Mutating a helical minibinder against a Saprospiraceae endonuclease domain-containing protein

The starting design was a 74-residue minibinder that laid two helices against its target, an endonuclease domain-containing protein from a Saprospiraceae bacterium. All structures here were modelled, and every effect on binding is a prediction, not a measurement.

Target sequence: MEEEKPNMHRNASGQIFRNAIELRKNLTKAEEKIWQEILYKRPLGYKFRFQHPFFIYILDFYCHKLRLAIEIDGSIHDEPDQKIYDVERDNLLMEEGLKVIRIRNESVLLHFDDVQDLIIKVIKERELEII

Starting binder sequence: MLTRRERRRRRLERRLADARQNVRILRLFIAHGRRQGARGSRSERQQLELDEEFLIDYQAEARSLVRQLRELAQ

On the binder's first helix, Leu28, Phe29 and His32 covered a greasy helical patch around target Phe17 and Ile21. Along the second helix, Ser43, Gln46 and Gln47 made hydrogen bonds, Leu50 lay against target Trp35 and Tyr40, and Asp51, Glu53 and Asp57 paired with basic target side chains. Each variant was made from the running best and compared with it, and all mutations refer to the binder.

Gln47Arg + Leu50Asn greatly reduced predicted binding. Binder Gln47 had hydrogen-bonded to the backbone of target Phe50, beside Arg24 and Arg49, while Leu50 had touched target Trp35, Tyr40 and Lys47. The variant could not be placed reliably. Arginine may have been repelled by its basic neighbours, and asparagine offered the aromatic rings less hydrophobic surface.

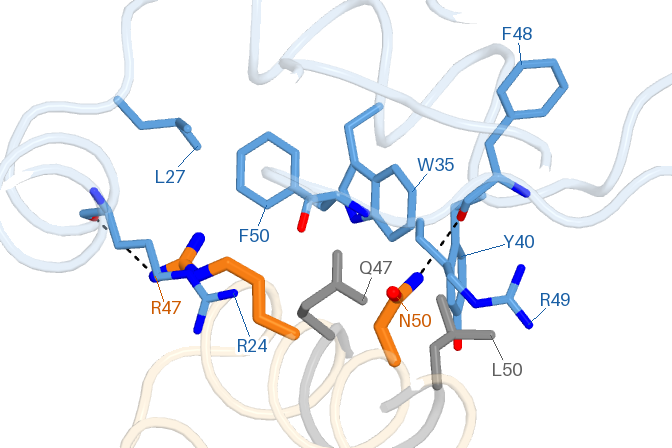
Gln47Arg + Leu50Asn near target Trp35, Tyr40, Arg49 and Phe50, with old side chains gray, new ones orange and target residues blue. Throughout, dashed lines are the polar contacts of just the one model drawn; a bond that most other predictions lack is treated as absent in the text.

With Asn22Leu + Phe29Ala, predicted binding improved, and this variant became the running best. Binder Asn22 had only grazed target His64, whereas leucine settled against it. Phe29 had spanned target Phe17, Ala20, Ile21, Arg24 and Pro53, while alanine merely brushed Arg49. The binder shifted: its Asp18 gained a salt bridge to target Arg67, its Ile25 reached target His52, and its Asp51 let go of target Arg24. Removing the ring may have let the helix seat better, though neither mutation was tested alone.

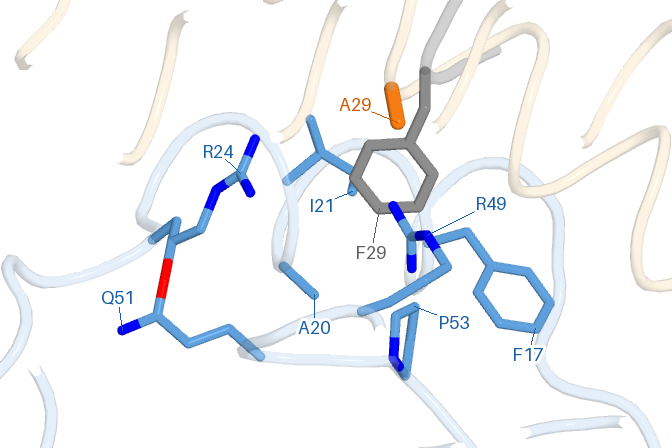
Phe29Ala beside target Phe17, Ile21, Arg24, Arg49 and Pro53.

The modelled interaction got weaker with Asp18His + Leu28Met. Histidine rested on target Phe54 in place of the salt bridge to Arg67, and methionine extended from target Phe17 to Ser13 and Gly14. As the binder moved, it gained hydrogen bonds to target Gln36 and His64, but its Leu22 left His64 and its Ile25 left target His52. The new contacts apparently did not repay the losses.

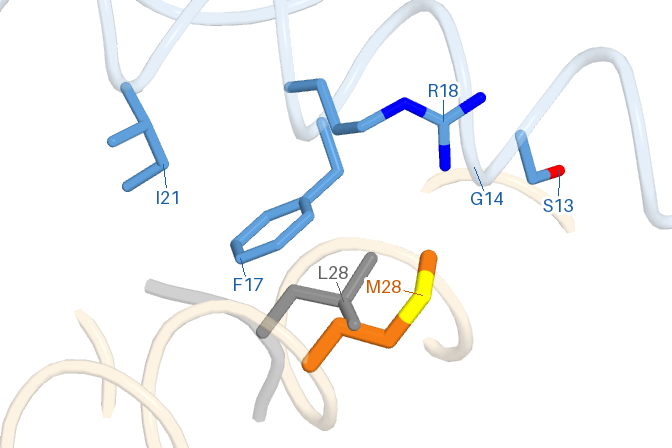
Leu28Met with target Ser13, Gly14, Phe17, Arg18 and Ile21.

Leu50Val + Phe54Pro cut predicted binding sharply. Binder Leu50 had reached target Trp35 and Tyr40, and binder Phe54 had covered the target's Lys47, Phe48 and Arg49. No dependable bound model emerged. Valine is shorter than leucine and less suited to a helix, and proline lacks the backbone NH that a helix needs, so both packing and helix shape may have suffered.

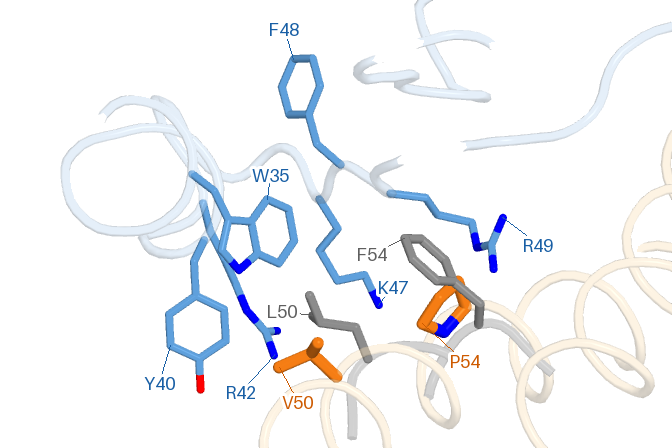
Leu50Val + Phe54Pro laid onto the earlier pose, near target Trp35, Tyr40, Lys47 and Arg49.

For Leu22Val + Glu53Leu, the modelled interaction was much weaker. Binder Leu22 had leaned on target His64, and Glu53 had formed salt bridges with Arg42 and Lys47 in a target loop. The variant's position was uncertain, but valine has less reach than leucine, and leucine cannot balance the loop's positive charge.

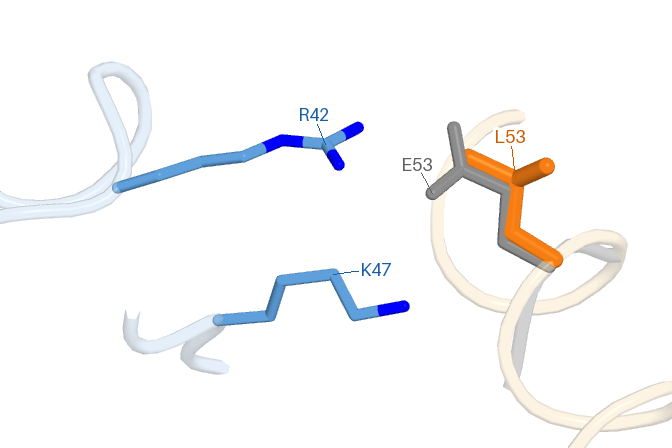
Glu53Leu superimposed on the earlier pose, beside target Arg42 and Lys47.

Predicted binding fell steeply with Glu49Tyr + Glu53Val. Binder Glu49 had hydrogen-bonded to target Tyr40, next to the salt bridges made by Glu53. Again there was no trustworthy pose to inspect. Taking two acids away from a basic part of the target was a plausible cause.

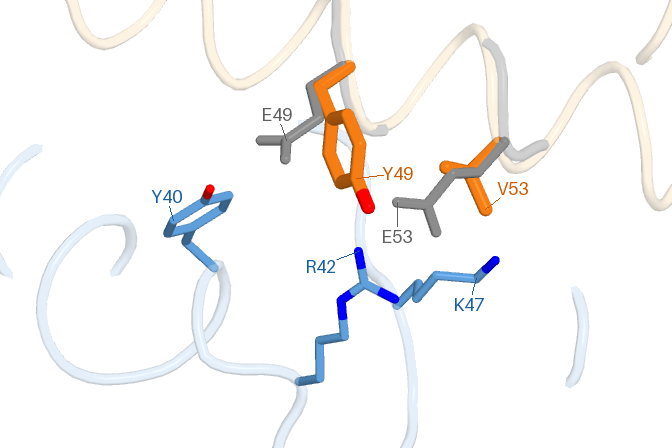
Glu49Tyr + Glu53Val laid onto the earlier pose, with target Tyr40, Arg42 and Lys47.

Leu28Tyr + Gln47Asn made the modelled interaction far weaker. Tyrosine added target Arg18 and Ile21 to leucine's contact with Phe17, and asparagine kept the hydrogen bond to the target's Phe50 backbone. Elsewhere, binder Ile25 lost target His52 and binder Leu26 lost target Arg49. The larger ring or the shorter amide may have disturbed that packing, although the local contacts alone did not explain so large a drop.

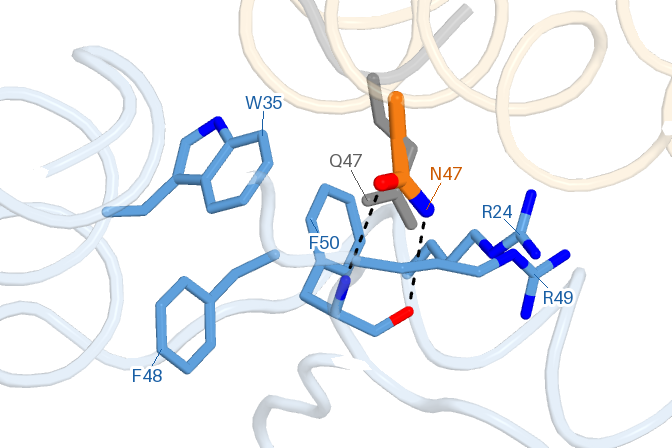
Gln47Asn beside target Trp35, Phe48, Arg49 and Phe50.

Leu26Arg + Ala29Ser brought a large reduction in predicted binding. Both binder positions had been near target Arg49. In a shifted pose, arginine lay against target Ile56 and hydrogen-bonded to its backbone, while serine met target Tyr85. Binder Asp18, Ile25 and Glu49 lost their links to target Arg67, His52 and Tyr40, respectively. Placing a positive charge beside the target's Arg49 may have pushed the helix away.

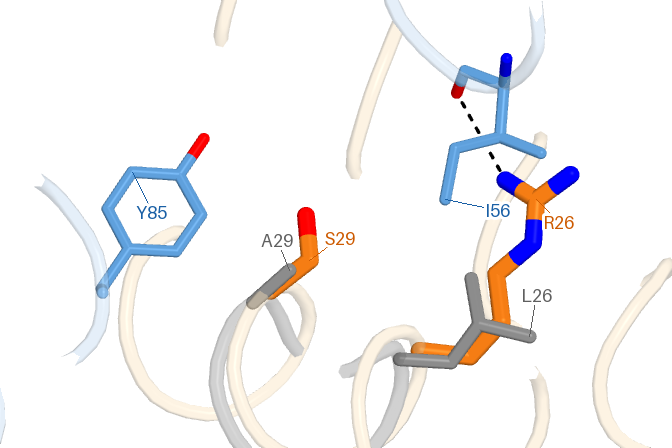
Leu26Arg + Ala29Ser near target Ile56 and Tyr85, with the old binder laid onto the new pose.

Leu28Met + Arg42Thr left predicted binding essentially unchanged, and the running best was retained. Methionine touched target Phe17 as leucine had, while threonine scarcely reached target Gln36, against which binder Arg42 had rested. That contact seemed dispensable, unless the two mutations offset each other.

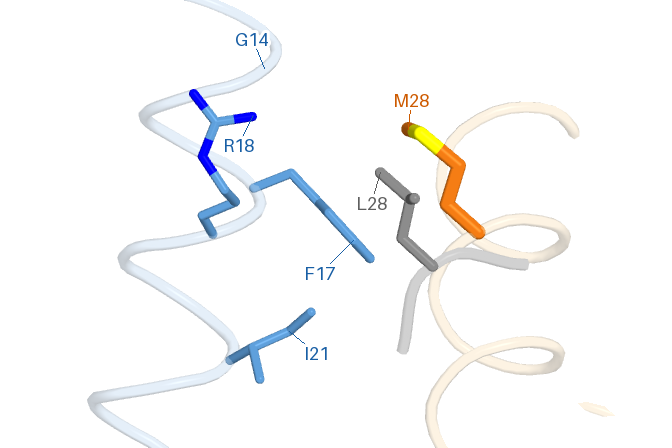
Leu28Met with target Gly14, Phe17, Arg18 and Ile21.

With Ala29Met + Asp51Gly, the modelled interaction weakened severely. Binder Ala29 had been just within reach of target Arg49, and Asp51 had formed a salt bridge with it. The variant found no convincing placement. Glycine removed the charge and tends to loosen helices, while methionine restored bulk where there may no longer have been room.

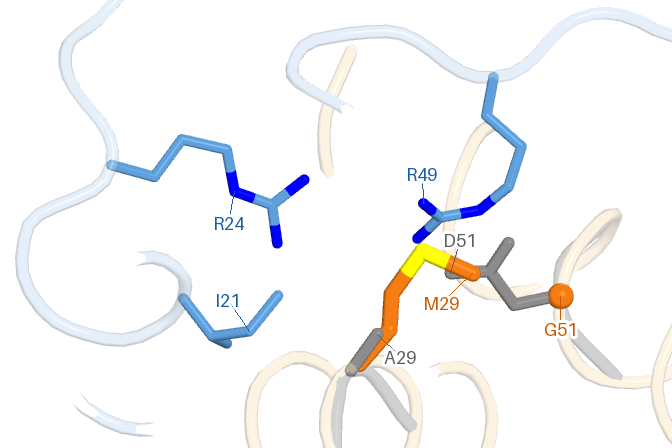
Ala29Met + Asp51Gly overlaid on the earlier pose, near target Ile21, Arg24 and Arg49.

Ala29Leu + Glu53Met reduced predicted binding by a wide margin. Leucine reached target Phe17 and Arg24, and methionine still touched target Lys47 but could make neither of glutamate's salt bridges. The binder shifted, its Leu22 moving from target His64 to His52 and Pro53, and its Asp18 parting from target Arg67. Lost charge pairing and added bulk could each have contributed.

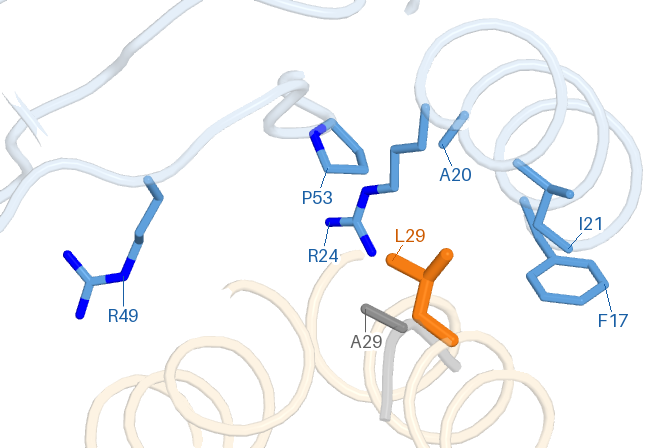
Ala29Leu among target Phe17, Ala20, Ile21, Arg24 and Pro53.

The modelled interaction was far weaker for Gln21Leu + Leu22Ile. Binder Gln21 had skimmed target Arg10 and Asn11, and Leu22 had lain on target His64, but neither replacement held a lasting contact. The shifted binder gained a hydrogen bond to target Gln36 and lost its links to Arg67 through Asp18 and to His52 through Ile25. Isoleucine, like valine, branches close to the backbone, a shape that may fit poorly against His64.

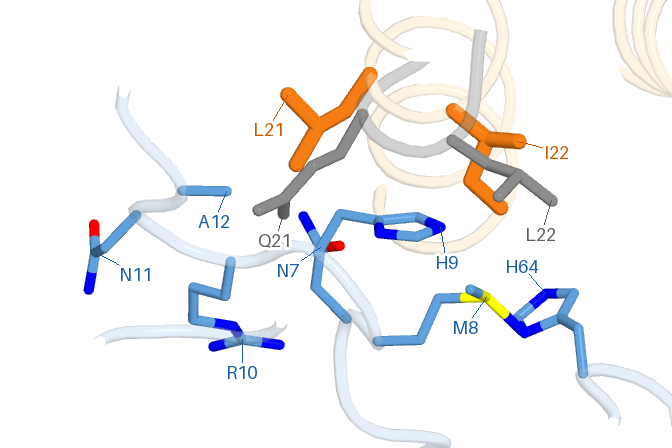
Gln21Leu + Leu22Ile near target Arg10, Asn11, Ala12 and His64.

Asp18Arg + Leu50Asp lowered predicted binding substantially. The binder took a different pose, with arginine at target Asn11 and the Ala12 backbone, where aspartate had previously paired with Arg67. The new binder Asp50 formed salt bridges with target Lys47 and Arg49 but abandoned Trp35 and Tyr40. Those bridges apparently could not offset the charge reversal and the lost hydrophobic packing.

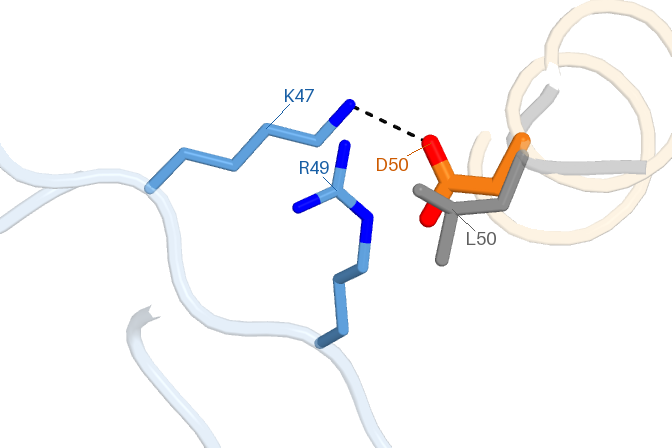
Leu50Asp with target Lys47 and Arg49, the old binder laid onto the new pose.

With Leu28Met + Glu52Lys, the modelled interaction got stronger, and both mutations were carried into the running best. Methionine now spread across target Phe17, Arg18 and Ile21, where leucine had touched only Phe17. Binder position 52 had no persistent target contact before or after, and binder Glu49 lost its hydrogen bond to target Tyr40. The wider packing may have helped, but Leu28Met had brought no gain in its earlier pairings, so an indirect effect of the lysine was also possible.

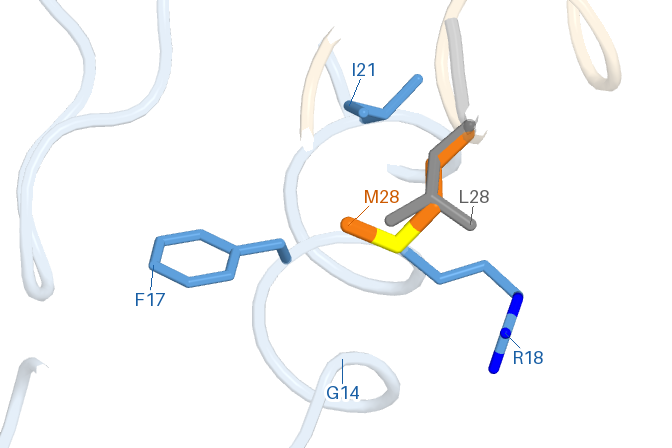
Leu28Met against target Phe17, Arg18 and Ile21.

Met28Arg + Ala29Leu sharply reduced predicted binding. Arginine kept only target Phe17, while leucine added Phe17 and Arg24 to alanine's contact with target Ile21. In the shifted pose, binder Arg14 paired with target Glu96, but the Asp18 salt bridge broke and binder Arg15 came near the like-charged target Arg67. Binder Leu22 also left target His64, and Ile25 left target Phe17. As with the earlier Ala29Leu, extra bulk may have displaced the helix.

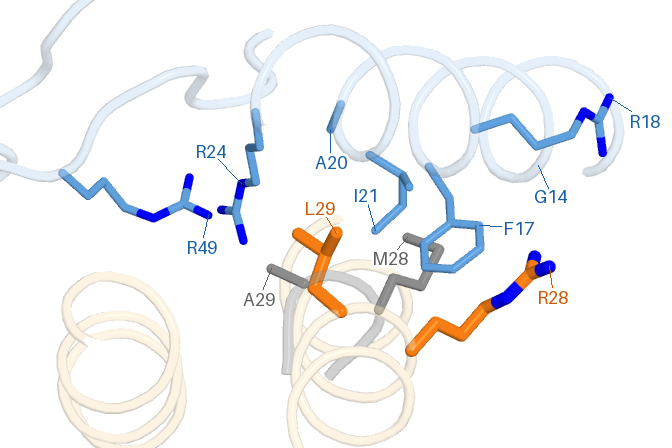
Met28Arg + Ala29Leu beside target Phe17, Arg18, Ile21 and Arg24.

Gln46Tyr + Asp51Glu gave a much weaker modelled interaction. Binder Gln46 had hydrogen-bonded to target Trp35 and Gln36 while resting on Tyr40, and Asp51 had paired with target Arg49. The variant could not be positioned with confidence. Tyrosine may have been too large for the amide's place, and glutamate, though still acidic, may have been too long.

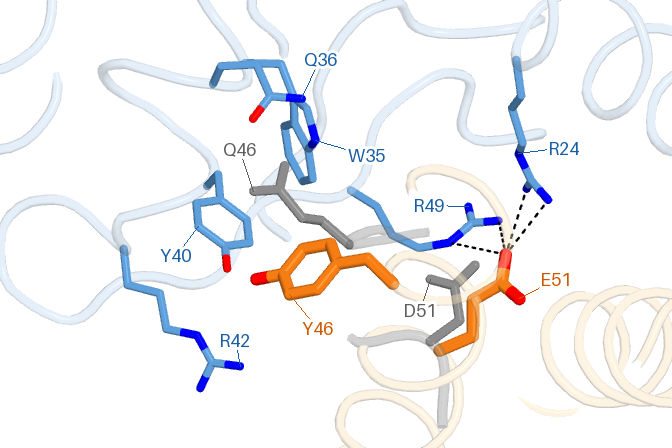
Gln46Tyr + Asp51Glu with target Trp35, Gln36, Tyr40 and Arg49.

Predicted binding was reduced by Asp18His + Arg24Glu. Histidine only brushed target Phe54, His64 and Arg67, replacing the salt bridge to Arg67. Binder Arg24 had made glancing contact with target Phe17, and glutamate made no stable contact. The missing salt bridge was the simpler explanation, since a mostly neutral histidine cannot replace an acid.

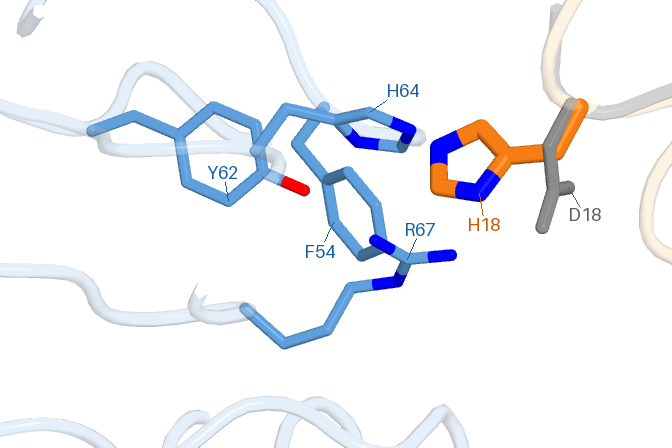
Asp18His near target Phe54, Tyr62, His64 and Arg67.

Asp18His + Arg34Glu weakened the modelled interaction greatly. Histidine lay on target Phe55, and the salt bridge to Arg67 was again gone. Binder Arg15 approached that arginine, and binder Ala29 took up contact with target Phe17 as Ile25 lost it. Binder position 34 stayed clear of the target with either side chain, so its contribution could not be read from the contacts.

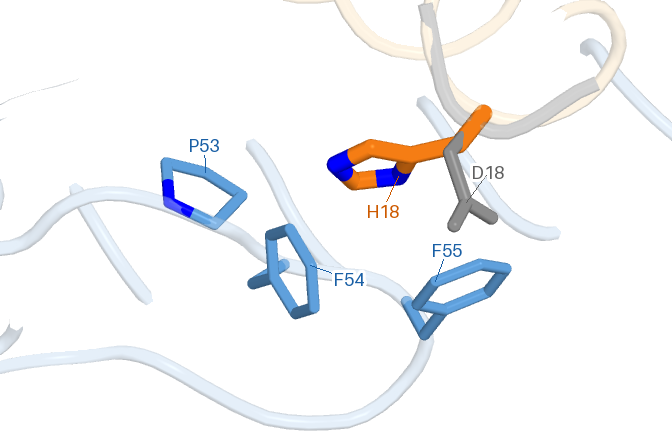
Asp18His near target Pro53, Phe54 and Phe55, with the old binder laid onto the new pose.

The best design overall carried Asn22Leu + Leu28Met + Phe29Ala + Glu52Lys. Its predicted binding was greatly improved over the start, and its interface was modelled with confidence.

Final binder sequence: MLTRRERRRRRLERRLADARQLVRILRMAIAHGRRQGARGSRSERQQLELDKEFLIDYQAEARSLVRQLRELAQ

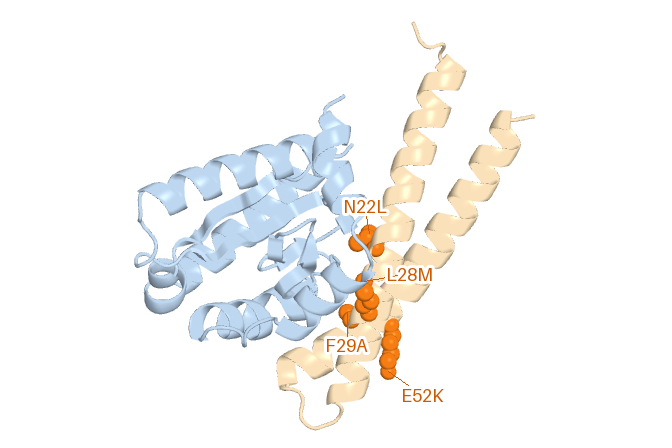
The final complex, with the target pale blue, the binder pale orange and the side chains that differ from the start as orange spheres.

On the binder's first helix, the predictions favor an acid at 18 for target Arg67, leucine at 22 for His64, and hydrophobic residues at 25, 26 and 28 for the surface formed by target Phe17, Ile21, Arg49, His52 and Pro53. Methionine or leucine suits binder position 28, with a small alanine at 29. In the final model, binder His32 also covers target Ile21, and binder Arg35 pairs with target Glu22.

On the second helix, they favor keeping the hydrogen bonds of binder Ser43, Gln46 and Gln47 to target Glu32, Trp35, Gln36 and the Phe50 backbone. Binder Leu50 and Phe54 supply hydrophobic packing, Tyr58 rests on target His64, and acids at binder positions 51, 53 and 57 answer target Arg49, Arg42 and Lys47.

The predictions argue against removing those acids or the one at 18, enlarging position 29, using valine or isoleucine at 22, putting arginine beside basic target residues, and introducing proline or glycine into the second helix. Because the mutations came in pairs, each preference is an inference, firmest at binder positions 18, 29, 50 and 53, where several variants agreed.